Client: What surface of the target does this binder cover?

Consultant: Mainly a hydrophobic helical face and the loop and strand after it, on tetrahydromethanopterin S-methyltransferase subunit A from Nitrososphaerota, or possibly one domain of it. Every structure and outcome here is computed, not measured.

Client: The target sequence is: MANITFIKKLENIAGRLCEILIPIKDEYFIGKGKTVAICTLSSMDLLQTIARTEGVMNRILIVGRLLSENKGIDTLIKFTLKHPELRYIVVCGNDVKGHQSGQALLSLYRNGVSRDSKIIGATGPQPFLTHLHADIESFRKQITIYDLIKCGELETVKATLSSFGH

The starting minibinder, of 86 residues, is: NNNSDDDEDAAAAGFMSDEEREKRKKILRTKIQQSEDLYRYVRRVKREAKEDEERDEEIIQTLDFYERILEEAIAKYKRRLKRYEN

The first variant is E48->T + E54->L + R80->H + R83->A. Binder E48 pairs with target K9, E54 grazes target A2 and N3, and both arginines pair with target D26. Is this favourable for binding?

Consultant: No, it is predicted to be unfavourable. T48 still touches target F6 and L54 meets target A2, but those salt bridges vanish, H80 and A83 make no lasting contact, and the binder shifts. Lost charge pairing probably contributes, though no mutation is isolated.

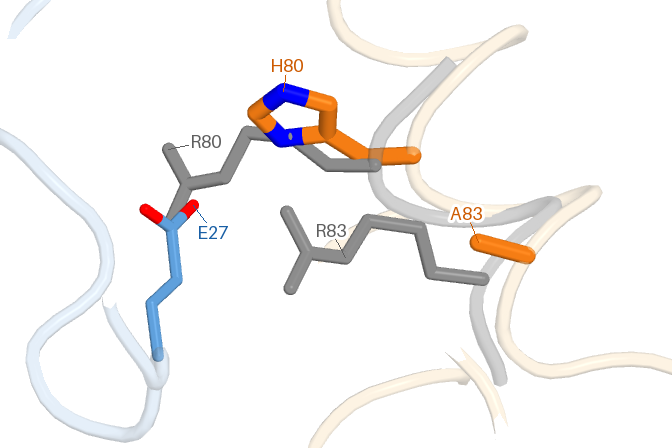
R80->H + R83->A near target E27, with the old binder overlaid on the new pose, old side chains gray, new ones orange and target residues blue. In every panel, a dashed line is a polar contact in that particular model; a bond that most other predictions lack is treated as absent in the text.

Client: Binder E8 has no stable contact, while Y84 hydrogen-bonds to target D26 and E27 and rests on Y28. Does E8->I + Y84->L weaken or strengthen the grip?

Consultant: Neither, the predicted grip is essentially unchanged. L84 lets go, while the backbone of I8 hydrogen-bonds to target Y28. Gains may offset losses, and the starting design stays.

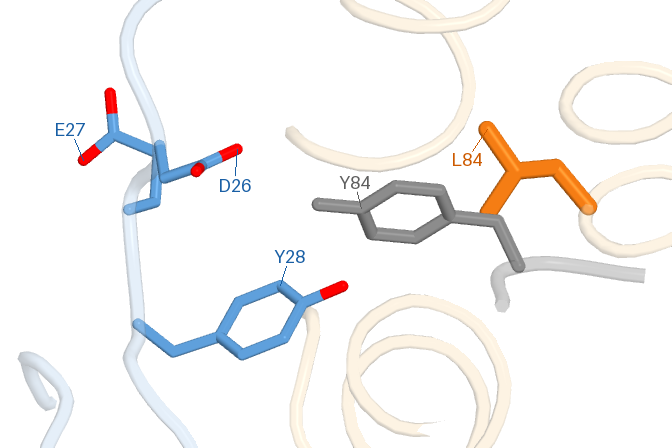
Y84->L beside target D26, E27 and Y28.

Client: Is E8->D + V42->T + A73->K + Y84->F likely to hurt? It revisits those positions, along with V42, which lies against target I13, and A73, which skims target L21.

Consultant: Yes, it is expected to hurt. T42 keeps target I13, K73 rests on target L21, and D8 stays free. F84 disengages and binder R83 loses its salt bridge to target D26, so loosening there may be responsible.

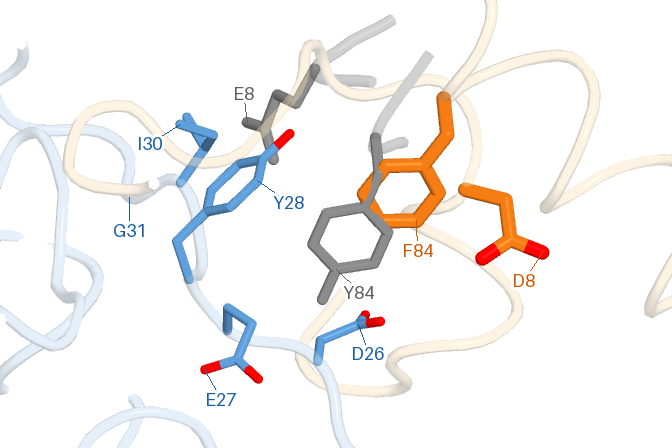
Y84->F + E8->D with target D26, E27, Y28, I30 and G31.

Client: Binder F15, in a loop, touches target C39, I62, G64, L76 and F79, and E20 in helix 2 touches target L67. Is F15->Y + E20->Q favourable?

Consultant: Yes, the prediction is favourable, and this becomes the best design so far. The pose changes: Y15 now lies against target F29, K32 and M57, with a backbone-to-backbone hydrogen bond to I30, while Q20 bonds to the backbone of target Y28. The added hydroxyl may suit this more polar setting, but either mutation could drive the move.

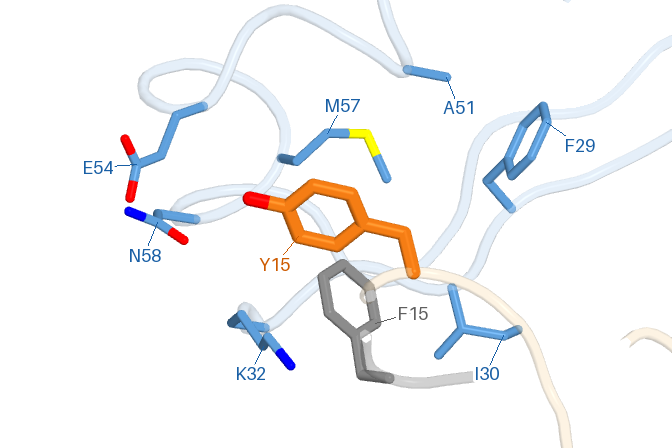
F15->Y among target F29, I30, K32 and M57, with the old binder overlaid on the new pose.

Client: Next along that loop, M16 now rests on target F29. Does M16->L weaken or strengthen the grip?

Consultant: It strengthens the modelled grip and is carried forward. L16 touches the same target residue, so the contacts don't explain the gain. Perhaps the less flexible leucine is easier to hold against the ring.

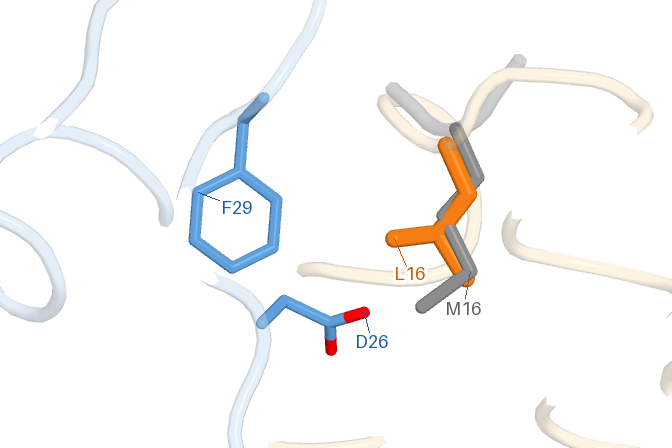
M16->L near target D26 and F29.

Client: Would L38->E + A49->F + D52->R + L63->W hurt? Binder L38 sits among target I13, R16, L17 and I20, A49 and D52 touch target F6, and L63 touches target L10.

Consultant: Yes, it is predicted to hurt badly. E38 pairs with target R16 but leaves I13 and L17. F49 and R52 stay on target F6, and W63 spreads over target K9, L10 and I13. The binder shifts, and its Y15 leaves target F29 and I30. Charge in a hydrophobic patch and added bulk are both plausible causes.

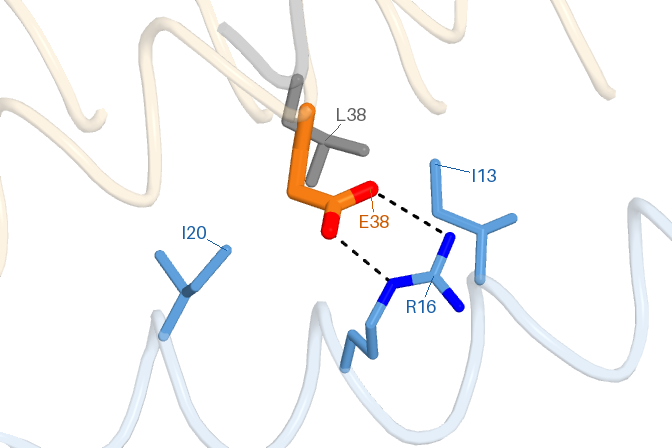
L38->E with target I13, R16 and I20, the old binder overlaid on the new pose.

Client: Is Y15->E + A49->I favourable? Binder Y15 contacts target F29, I30, K32 and M57, and A49 contacts target F6.

Consultant: No, it is computed to be strongly unfavourable. I49 keeps target F6, but E15 holds nothing, and binder L16 comes off target F29. A carboxylate probably cannot replace the ring that seats this loop, although isoleucine may share the blame.

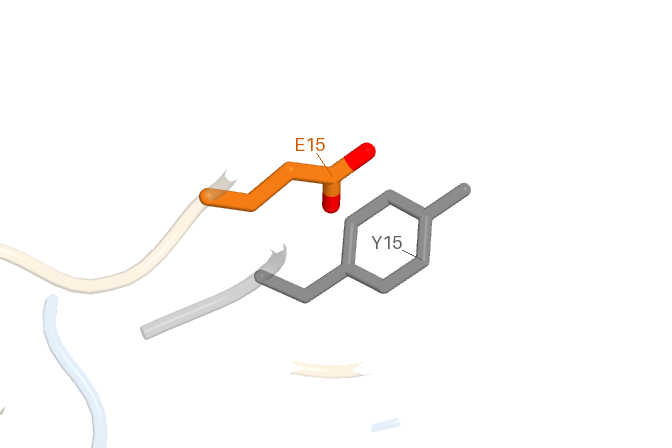
Y15->E, with the old binder overlaid on the new pose and no target residue close enough to draw.

Client: Binder S35 grazes target I20 and D52 touches target F6. In helix 3, I59 covers target N3, F6 and L10, and Y66 covers target L10, I13, A14 and L17. Does S35->V + D52->N + I59->F + Y66->M weaken or strengthen the grip?

Consultant: It greatly weakens the predicted grip. V35 settles on target I20, but N52 disengages, F59 loses target N3, and M66 loses target A14 and L17. Binder V45 also leaves target F6 and K9. Thinner coverage of the target helix is a likely cause.

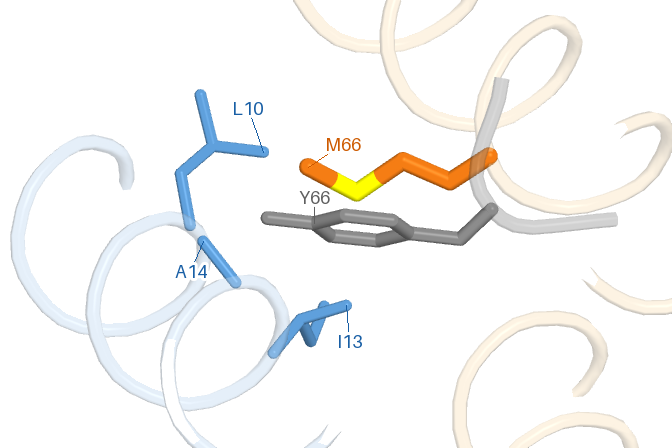
Y66->M with target L10, I13 and A14, the old binder overlaid on the new pose.

Client: Would I59->F alone, at that contact with target N3, F6 and L10, hurt?

Consultant: No, the modelled interaction stays about the same, so it is not adopted. F59 keeps target F6 and L10. Binder V45, E48 and A49 leave target F6 while binder D56 reaches it. This suggests that the previous drop needed at least one of the other mutations.

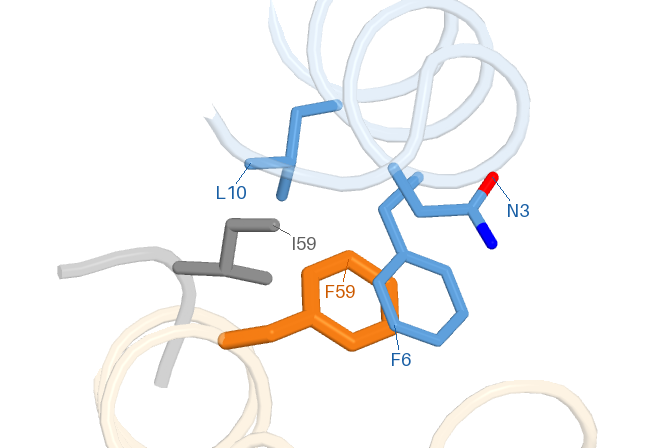
I59->F beside target N3, F6 and L10.

Client: Is Y66->F favourable, where the tyrosine covers target L10, I13, A14 and L17?

Consultant: It is predicted to be neutral, and the best design so far stands. F66 keeps all those contacts, so the ring seems to do the work without the hydroxyl.

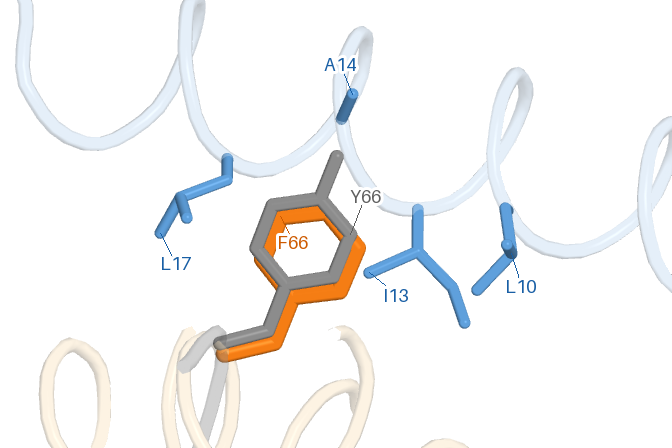
Y66->F against target L10, I13, A14 and L17.

Client: The backbone of binder G14 hydrogen-bonds to target K32. Does G14->P weaken or strengthen the grip?

Consultant: Neither, the computed grip hardly changes, and glycine stays. P14 makes no lasting contact, which suggests that this loop hydrogen bond is dispensable.

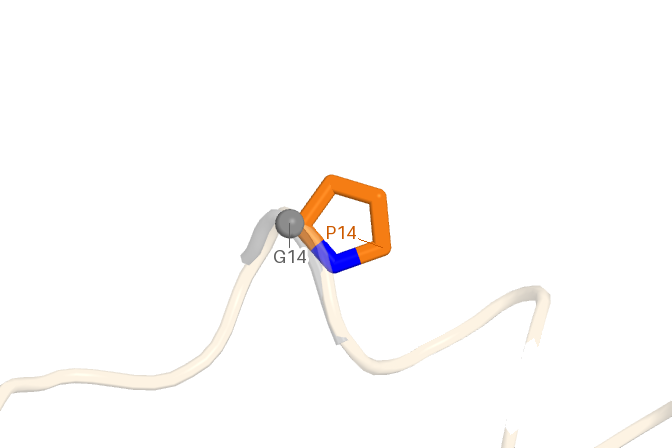
G14->P, with no target residue close enough to draw.

Client: Is E8->K + G14->S + R24->Y + Y41->R likely to hurt? Binder E8 skims target R52, G14 bonds to target K32, R24 touches target I24 and pairs with D26, and Y41 touches target I13.

Consultant: Yes, it is expected to hurt severely. K8 and S14 hold nothing, Y24 lies on target I24 and E27 without the salt bridge, and R41 keeps target I13 while bonding to N12. The pose moves, and binder S17 loses its bond to target Y28. Losing the charge pair may matter, as may adding arginine near target K9 and R16.

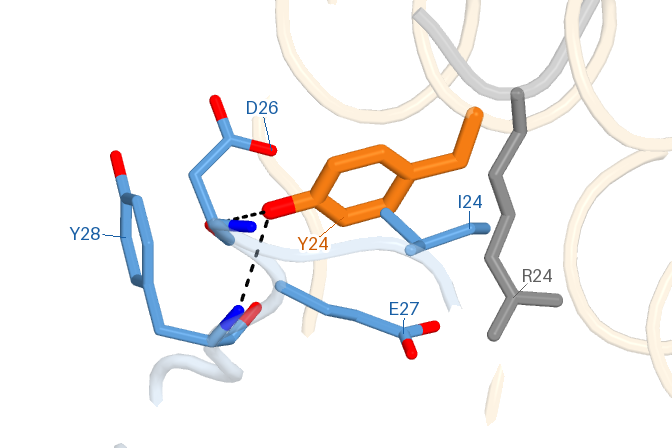
R24->Y with target I24, D26, E27 and Y28.

Client: Is S35->A + Y66->F favourable? The serine only brushes target I20, and the tyrosine covers the target helix around I13.

Consultant: The prediction is neutral, so neither is taken up here. A35 rests on target I20 and F66 preserves the ring contacts. That small extra hydrophobic contact apparently adds little.

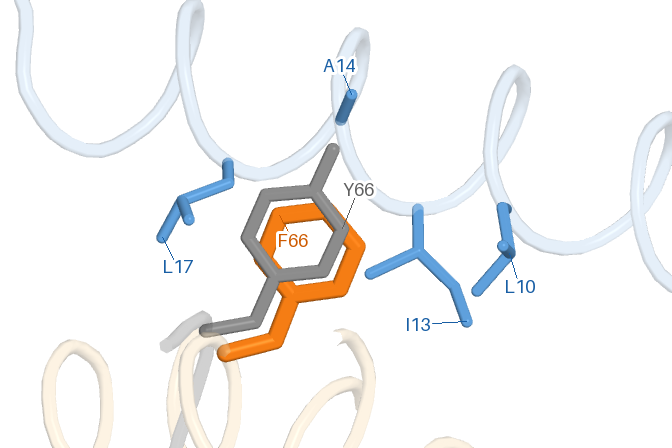
Y66->F with target L10, I13, A14 and L17.

Client: Binder Y15 sits against target F29, I30, K32 and M57, while K31 bonds to the backbone of target I20 and I22 and touches I24. Does Y15->H + K31->R weaken or strengthen the grip?

Consultant: It sharply weakens the modelled grip. R31 preserves those contacts, but H15 retains only target M57 and loses the backbone bond to I30. The smaller, more polar ring is the likelier cause, consistent with the glutamate variant, though neither substitution appears alone.

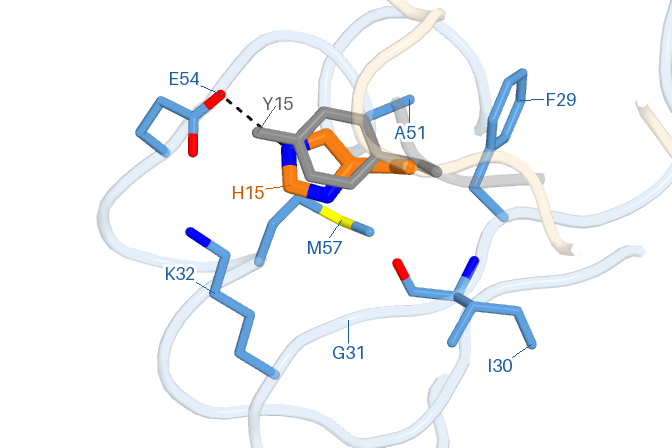
Y15->H near target F29, I30, K32 and M57.

Client: Would G14->P + K50->E hurt? Binder G14 has its bond to target K32, and binder K50 has no stable contact.

Consultant: No, the predicted interaction stays much the same, and the best design so far is retained. P14 just grazes target K32 and E50 stays free, so the charge reversal probably goes unfelt.

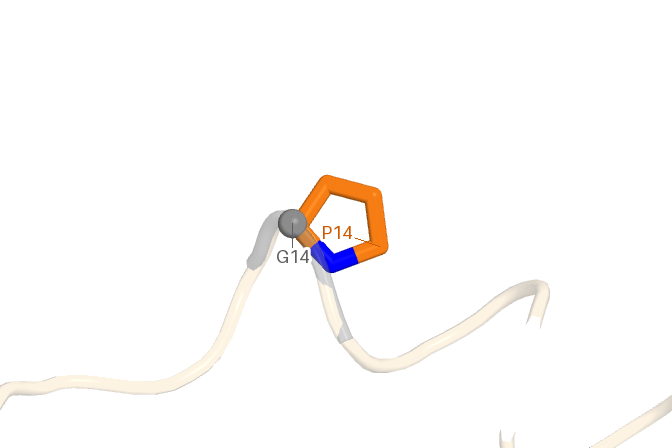
G14->P, with no target residue within drawing distance.

Client: Is A12->I + Y41->E + L63->N + Y66->F favourable? Binder A12 in helix 1 brushes target F29, Y41 touches target I13, L63 touches target L10, and Y66 covers target L10, I13, A14 and L17.

Consultant: Yes, it is predicted to be favourable, and all four are kept. I12 rests on target F29 and A51, and E41 forms a salt bridge with target R16. N63 only skims target L10 and I13, while F66 holds the ring contacts. Since Y66->F alone is neutral, the new hydrophobic contact and charge pair are plausible contributors, but their shares cannot be separated.

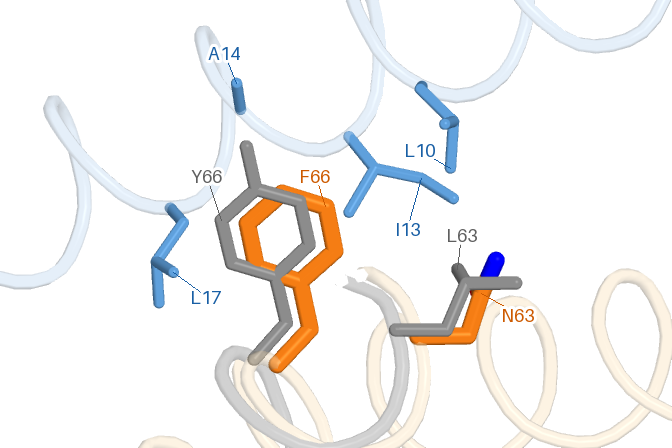
Y66->F + L63->N beside target L10, I13, A14 and L17.

Client: Which design is best overall?

Consultant: The one carrying A12->I + F15->Y + M16->L + E20->Q + Y41->E + L63->N + Y66->F. It is predicted to bind far better than the start, with a confidently modelled interface.

Its sequence is: NNNSDDDEDAAIAGYLSDEQREKRKKILRTKIQQSEDLYREVRRVKREAKEDEERDEEIIQTNDFFERILEEAIAKYKRRLKRYEN

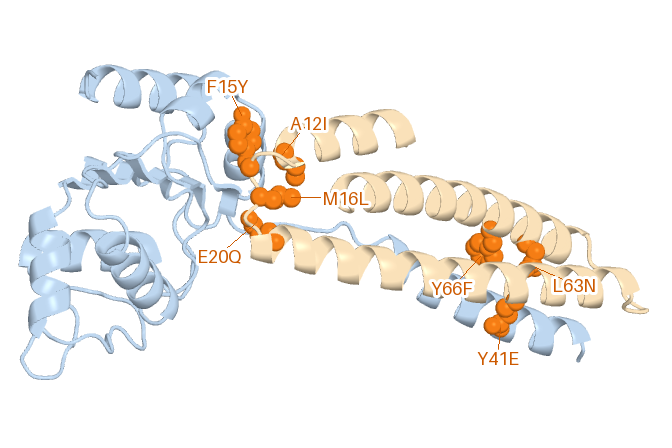
The whole final complex, target pale blue and binder pale orange, with side chains that differ from the start as orange spheres.

Client: What does this target want from a binder?

Consultant: The predictions favour hydrophobic cover in two places. Around target F29, that means binder tyrosine at 15, leucine at 16 and possibly isoleucine at 12. Along the target helix from F6 to I20, it means binder leucine at 38, isoleucine or phenylalanine at 59, and an aromatic ring at 66, with or without a hydroxyl.

They also favour matched polar partners: binder Q20 with target Y28, R24 with target D26, K31 with the target backbone, E41 with target R16, and E48 with target K9. Binder positions 14 and 50 appear tolerant.

The variants predicted to bind worse caution against glutamate or histidine at binder 15, charge at 38, methionine at 66, and removing the arginines that pair with target D26. Each caution is an inference from mutations made together.